The target is a TusA family sulfurtransferase from Thermosphaera aggregans.

Target sequence: MRYLRYVNLGVKMEVDLTKSASCSDNPVTRILNLLNEGIKEFIVIVRKDTVPFDFARLVAMKKGYEVEKLEEAEIIVKLRFKKK

Starting nanobody, numbered sequentially along the chain: QVKLEESGGGLVQAGGSLRLSCAASERLSDDQVVAWFRQAPGAEREFVAVIFMDDGDAYYADSVKGRFTISRDNAKVTVYLQMNNLKREDTAVYFCAVGSAERVGLYEGAYDYWGQGTQVTVSS

Computed backbone of the complex, before any changes:
């Protein structure tokens, strides 16, 4: 596996968390794990009812990340997390 | 191992106020969060609010924003829920819960320790 595209366009990883339905597979916990790993920039796809934008932003800000909406559908949103 | 005890519930008229307290058996640490949940008969526990013990930042369910305020004392032993402009829909047993800031969530499974609950009844 090569990492030559790591810095390409500034977007390195996209994770679909819309299928995390169980207590043990919590989308917020997975986001927190990514933040704690210190990944500089990543994108997640989440359900609005499990990861509200304002909650995601609050949690991310505590780890030094900013969050922006890239795309938004009726029940799904795509969020970019970027370490400041 | 922390034990939690809620108090301050009771009967109040719509539009009134109540202040709930959640007393911990020991000082809570900066890596913890405390949440309030509520449960009406026959329903699942519903998220109300959470406070981060490190800095006092808080997040609220949409149904209570602007009416409820979560706070903590300086000793980090007691967490409060100030409930203003109460509505009949706020009638429930209110529970406080402690969890890790590293696993914070808007659902009951995110929390490790729970109190026994205190009844809040809002009458017309």

All structures and outcomes here are computed predictions, and real binding may differ.

Would the Ala101→Ile/Glu102→Pro variant be a stronger or a weaker candidate than the starting nanobody?

Prediction: Much weaker, it seems. In the starting design's CDR3, Ala101 only grazes the target's Leu32, while Glu102 forms a hydrogen bond with the target's Asn36 and a salt bridge with its Lys63. The variant cannot be placed reliably on the target. Proline can make neither bond and restricts the backbone, a plausible cause, though the bulkier Ile101 may contribute.

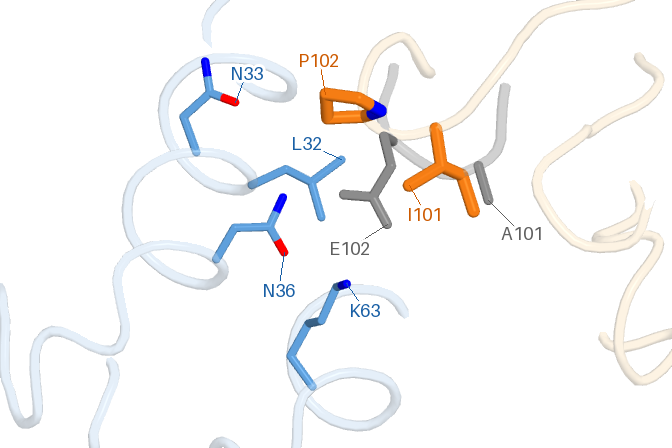
Ala101→Ile/Glu102→Pro near target Leu32, Asn36 and Lys63, with old side chains in gray, new ones in orange and target residues in blue. The close-ups each come from a single predicted structure, whose polar contacts are dashed; some don't hold up in repeat predictions, and the text doesn't count them.

Is Phe52→Leu expected to be affinity-enhancing or affinity-reducing?

Prediction: Expected to be sharply reducing. Phe52, in CDR2, rests against the target's Leu58 and Lys62, and with leucine there the model finds no dependable binding arrangement. Leucine is also hydrophobic, so this patch of helix probably needs the breadth of an aromatic ring. The starting nanobody remains the working design.

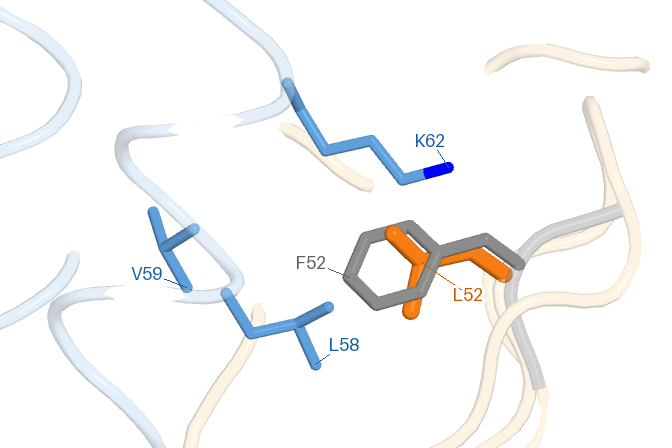
Phe52→Leu beside target Leu58, Val59 and Lys62.

Should I expect Phe52→Trp/Ala101→Ser to leave binding intact, or change it?

Prediction: Change it, for the better. Trp52 keeps the contacts with the target's Leu58 and Lys62, and Ser101 brushes its Leu32 as alanine did. The gain comes even though the binder's Asp54 loses a salt bridge to Lys62 and its Asp57 loses contact with Leu58. The larger ring may cover the helix better, but this round cannot separate the substitutions. Both enter the working design.

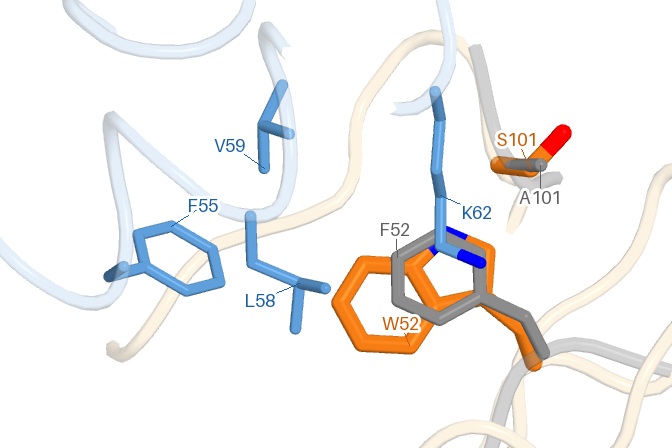
Phe52→Trp/Ala101→Ser with target Phe55, Leu58, Val59 and Lys62.

Is binding impaired by Ser101→Ile/Glu102→Tyr/Gly105→Tyr/Tyr107→Asn?

Prediction: Yes, severely, and no credible complex emerges. The substitutions remove Glu102's charge, which pairs with the target's Lys63, and Tyr107's ring, which lies against and hydrogen-bonds to the target's Asn26. They also add bulk where Ser101 and Gly105 skim the target's Leu32 and Phe55. Any of these could be responsible.

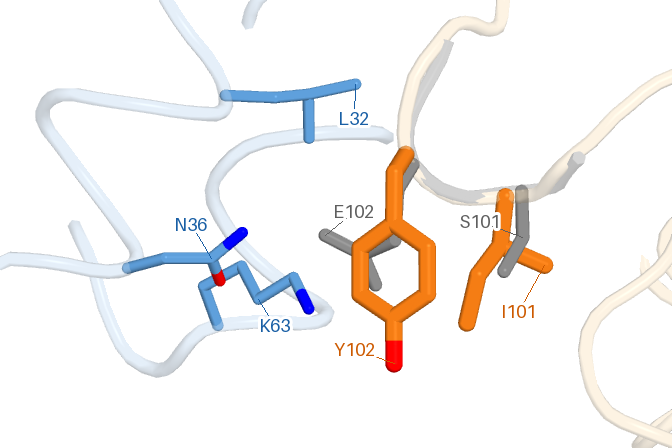
Ser101→Ile and Glu102→Tyr, overlaid on the working design's pose, near target Leu32, Asn36 and Lys63.

Does Val104→Glu/Tyr107→Arg help or hurt?

Prediction: It hurts badly, leaving the nanobody's placement uncertain. In the working design, Val104 makes a hydrophobic contact with the target's Phe55, and Tyr107 engages its Asn26. A charged glutamate is costly to strip of water and press against a phenyl ring, which may explain the loss, although the arginine could share the blame.

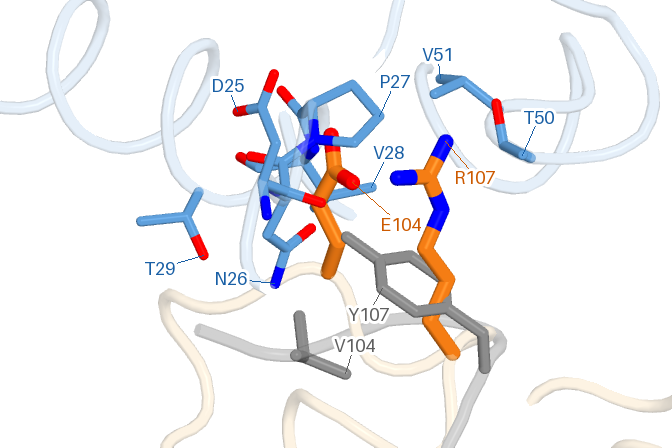
Val104→Glu/Tyr107→Arg, overlaid on the working design's pose, near target Asp25, Asn26, Val28 and Thr50.

Would Val104→Asn/Ala110→Lys make a stronger or a weaker candidate?

Prediction: Far weaker, it seems. Asn104 gives up valine's contact with the target's Phe55, instead hydrogen-bonding to its Asn26 and touching its Val28. Lys110 just reaches the target's Thr29, where alanine had no lasting contact. The new hydrogen bond apparently fails to compensate. Together with the previous round, this suggests that position 104 prefers a nonpolar side chain.

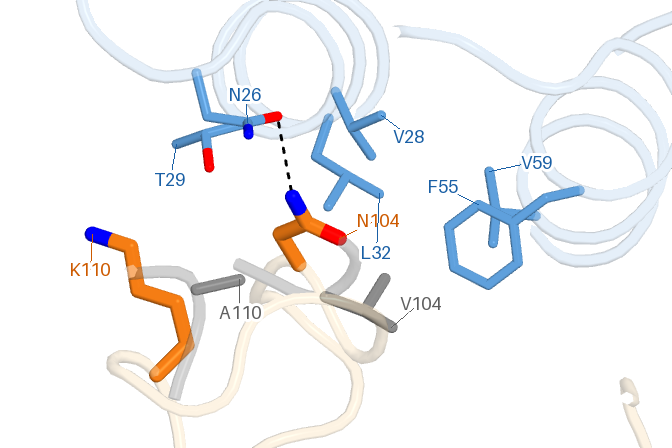
Val104→Asn/Ala110→Lys among target Asn26, Val28, Thr29 and Phe55.

Is Arg103→Asp/Tyr107→Asn expected to enhance or reduce affinity?

Prediction: Expected to reduce it. Arg103 lightly touches the target's Thr29 and Leu32, and aspartate keeps only the light touch on Leu32. Asn107 loses tyrosine's hydrogen bond and close fit with the target's Asn26, while the binder's Trp52 gains contact with the target's Val59. Either the weaker hold on Asn26 or the charge reversal at 103 might account for the decline.

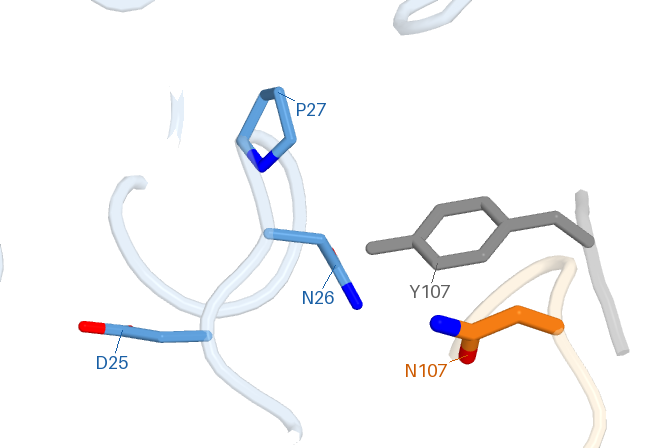
Tyr107→Asn beside target Asp25, Asn26 and Pro27.

Should I expect Tyr107→Ser alone to leave binding intact, or change it?

Prediction: Change it, for the better. Serine gives up the hydrogen bond and ring contact with the target's Asn26 and makes no lasting contact of its own, so the contacts do not explain the gain. Tyrosine is evidently dispensable, which suggests that its loss was not in itself the trouble in earlier rounds. Ser107 joins the working design.

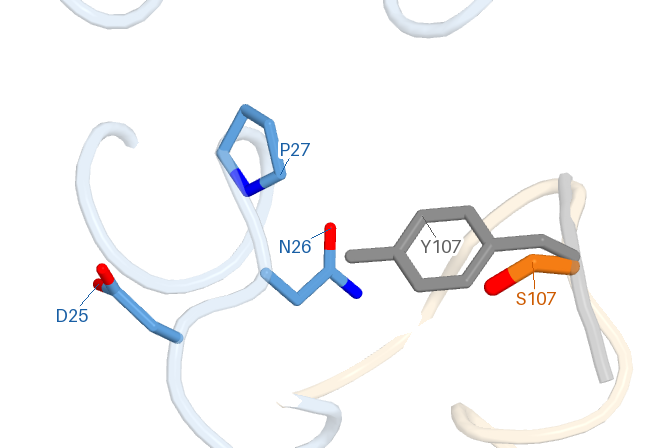
Tyr107→Ser beside target Asp25, Asn26 and Pro27.

Is binding impaired by Gln32→Asp/Ser101→Trp/Gly105→Ser/Ala110→Thr?

Prediction: Not at all; it's enhanced. Where serine only grazed the target's Leu32, Trp101 lies against Leu32, Val59, Lys62 and Lys63. A broad ring suits this surface of aliphatic side chains and lysine stems. Ser105 settles against the target's Val28 and Thr110 against its Asn26, where their predecessors made only glancing contacts. The binder's Tyr59 also reaches the target's Leu58, while its CDR1 position 32 stays out of the interface.

Trp101 is the most conspicuous change, but no substitution is tested alone. All four are carried into the working design.

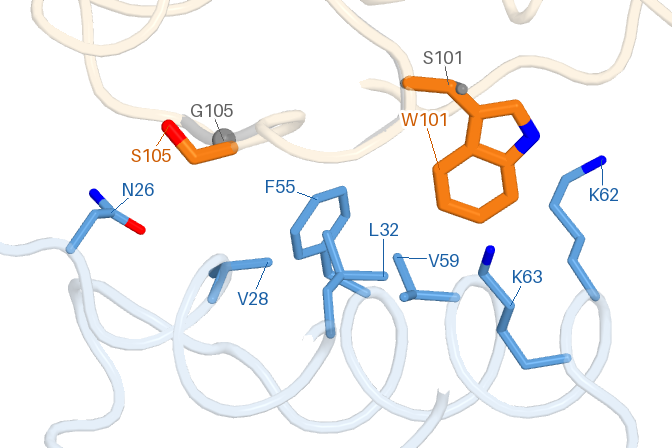
Ser101→Trp and Gly105→Ser with target Val28, Leu32, Val59, Lys62 and Lys63.

Does Arg103→Leu/Leu106→Gly help or hurt?

Prediction: It hurts greatly, and the model cannot settle on a complex. Leu106 normally sits against the target's Pro52 and Phe55, whereas Arg103 only skims its Thr29 and Leu32. Glycine removes the hydrophobic side chain and loosens the loop, making it the likelier cause, though Leu103 cannot be ruled out.

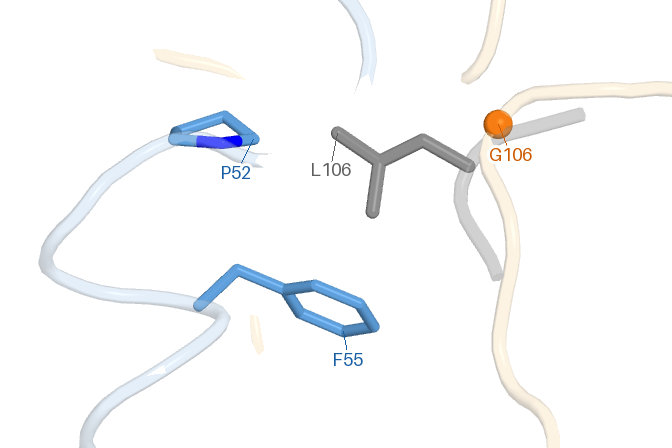
Leu106→Gly, overlaid on the working design's pose, next to target Pro52 and Phe55.

Would the Asp57→Glu/Leu106→Tyr variant be a stronger or a weaker candidate?

Prediction: Much weaker, it seems, with no trustworthy placement on the target. Asp57, in CDR2, forms a salt bridge with the target's Lys62; glutamate keeps the charge but holds it farther out. Tyrosine puts a larger, polar-tipped ring where Leu106 meets the target's Pro52 and Phe55. One or both sites may be sensitive to side-chain size.

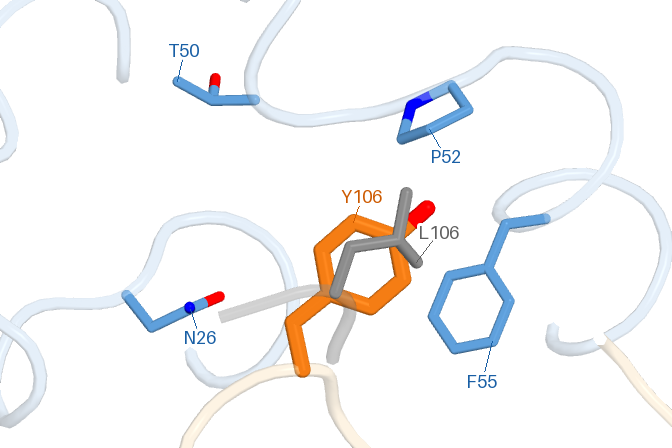
Leu106→Tyr near target Asn26, Thr50, Pro52 and Phe55.

Is Trp52→Asp/Arg103→Gln expected to be affinity-enhancing or affinity-reducing?

Prediction: Expected to be strongly reducing. Asp52 gains a salt bridge with the target's Lys62 but abandons Phe55 and Leu58, which tryptophan covers in the working design. Gln103 just brushes the target's Leu32. The binder's Tyr59 also loses the target's Leu58, and Trp101 loses Leu32 and Lys63. An extra charge pair appears to be a poor trade for aromatic coverage.

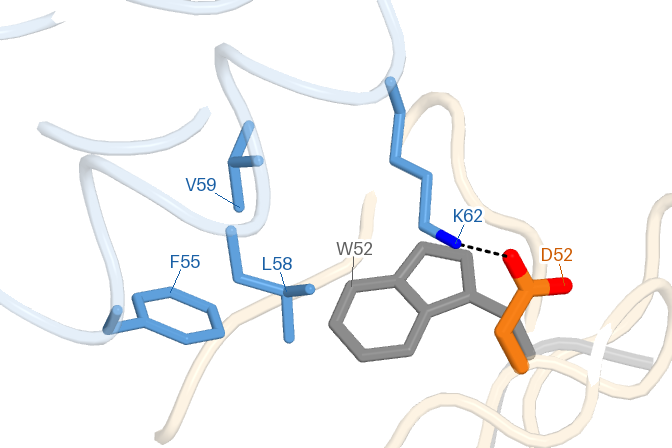
Trp52→Asp facing target Phe55, Leu58, Val59 and Lys62.

Should I expect Trp52→Phe/Glu102→Leu to leave binding intact, or change it?

Prediction: Change it, much for the worse. Phe52 keeps the target's Leu58 and Lys62 and trades its Phe55 for Val59. Leu102 makes only faint contact with the target's Leu32 and Asn36, losing glutamate's hydrogen bond to Asn36 and salt bridge to Lys63. Since phenylalanine is serviceable in the starting design, the missing glutamate is probably the larger problem.

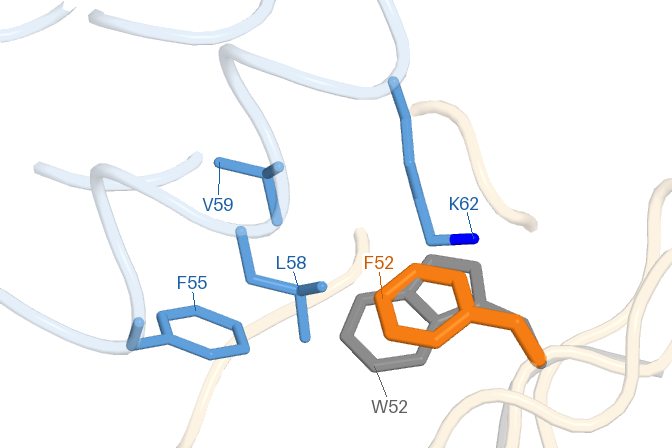
Trp52→Phe facing target Phe55, Leu58, Val59 and Lys62.

Is binding impaired by Asp57→Trp/Trp101→Leu?

Prediction: Yes, heavily. Trp57 lies against the target's Leu58, Met61 and Lys62 but cannot keep aspartate's salt bridge, although the binder's Asp54 regains its own with Lys62. Leu101 merely grazes the target's Leu32 and Lys63, leaving most of tryptophan's patch uncovered, and the binder's Val104 comes off the target's Phe55. New hydrophobic contact from CDR2 does not seem to offset these losses.

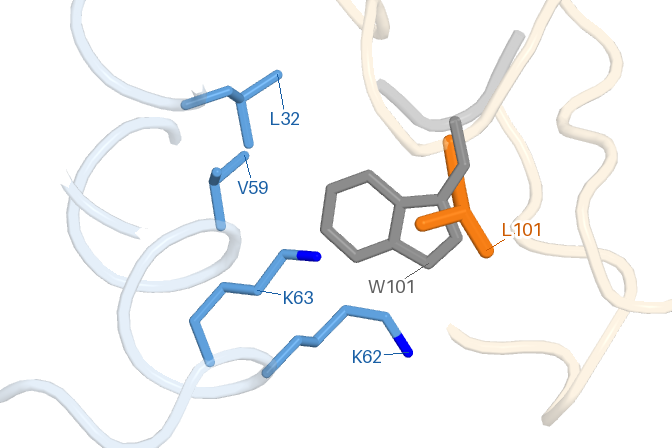
Trp101→Leu with target Leu32, Val59, Lys62 and Lys63.

Does Ala58→Pro/Leu106→Phe help or hurt?

Prediction: It hurts a great deal, though the substituted positions keep their partners. Pro58 skims the target's Leu58 as alanine did, and Phe106 still meets its Pro52 and Phe55. Elsewhere, the binder's Ser105 and Thr110 lose the target's Val28 and Asn26, respectively. The larger ring may displace CDR3, or proline may strain CDR2.

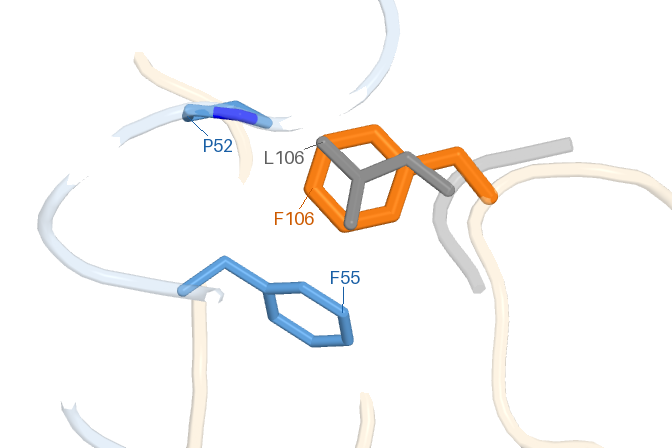
Leu106→Phe against target Pro52 and Phe55.

Would Asp57→Tyr/Ser105→Thr make a stronger or a weaker candidate?

Prediction: Far weaker, it seems. Tyr57 touches the target's Leu58 and Met61 but leaves Lys62, which again pairs with the binder's Asp54. Thr105 keeps serine's contact with the target's Val28, yet Trp101 slips off the target's Leu32 and Val59, and Val104 off its Phe55. Val104 also lets go in the Trp57 variant, hinting that a bulky ring at 57 shifts the nanobody, though threonine's extra methyl group may matter too.

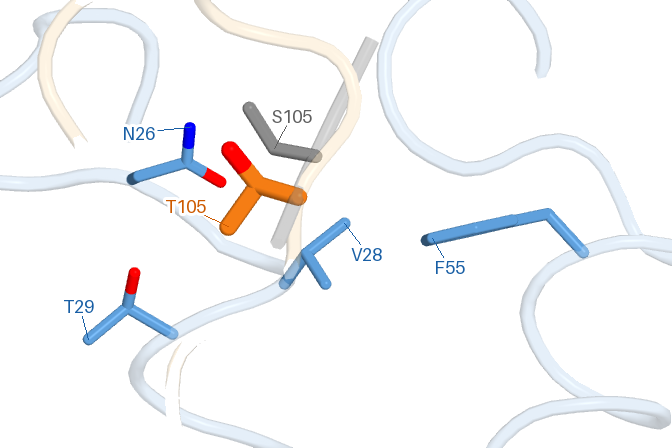
Ser105→Thr near target Asn26, Val28, Thr29 and Phe55.

The best design overall is the working design from round nine, carrying Gln32→Asp/Phe52→Trp/Ala101→Trp/Gly105→Ser/Tyr107→Ser/Ala110→Thr. It is predicted to bind far better than the starting nanobody, with a confidently modelled interface.

Final sequence: QVKLEESGGGLVQAGGSLRLSCAASERLSDDDVVAWFRQAPGAEREFVAVIWMDDGDAYYADSVKGRFTISRDNAKVTVYLQMNNLKREDTAVYFCAVGSWERVSLSEGTYDYWGQGTQVTVSS

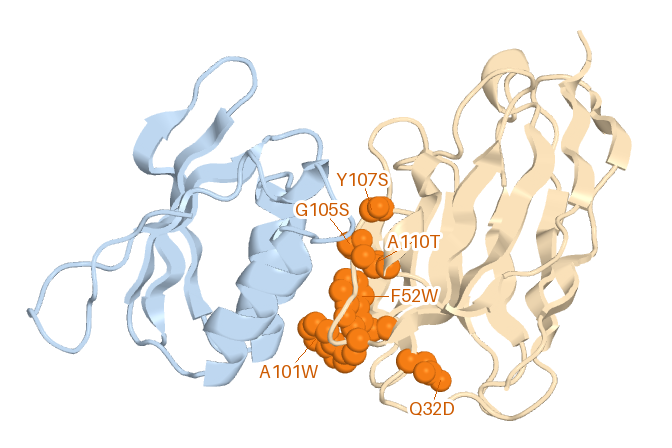
The final complex, with the target in pale blue, the binder in pale orange and side chains that differ from the start as orange spheres.

What does this target want from a binder?

The predictions favor broad aromatic side chains over its helical surface: Trp52 on the target's Phe55, Leu58 and Lys62, Trp101 on its Leu32, Val59, Lys62 and Lys63, and Tyr59 on its Asp54, Phe55 and Leu58. They favor acidic partners for the target's lysines, with the binder's Asp55 and Asp57 at Lys62, and Glu102 at Lys63 and Asn36. Around the target's Pro52 and Phe55, the preference is for the modest aliphatic side chains of Val104 and Leu106. Small polar residues complete the binder's CDR3, with Ser105 at the target's Val28, Thr110 at its Asn26, and Ser107 needing no contact at all.

The predictions argue against leucine or aspartate at binder position 52, shrinking Trp101, replacing Asp57 or Glu102, polar residues at 104, and glycine or an aromatic ring at 106. Variants that replace Arg103 also fare worse, despite its light contacts. Apart from leucine at 52, these warnings come from combined substitutions, so each is an inference.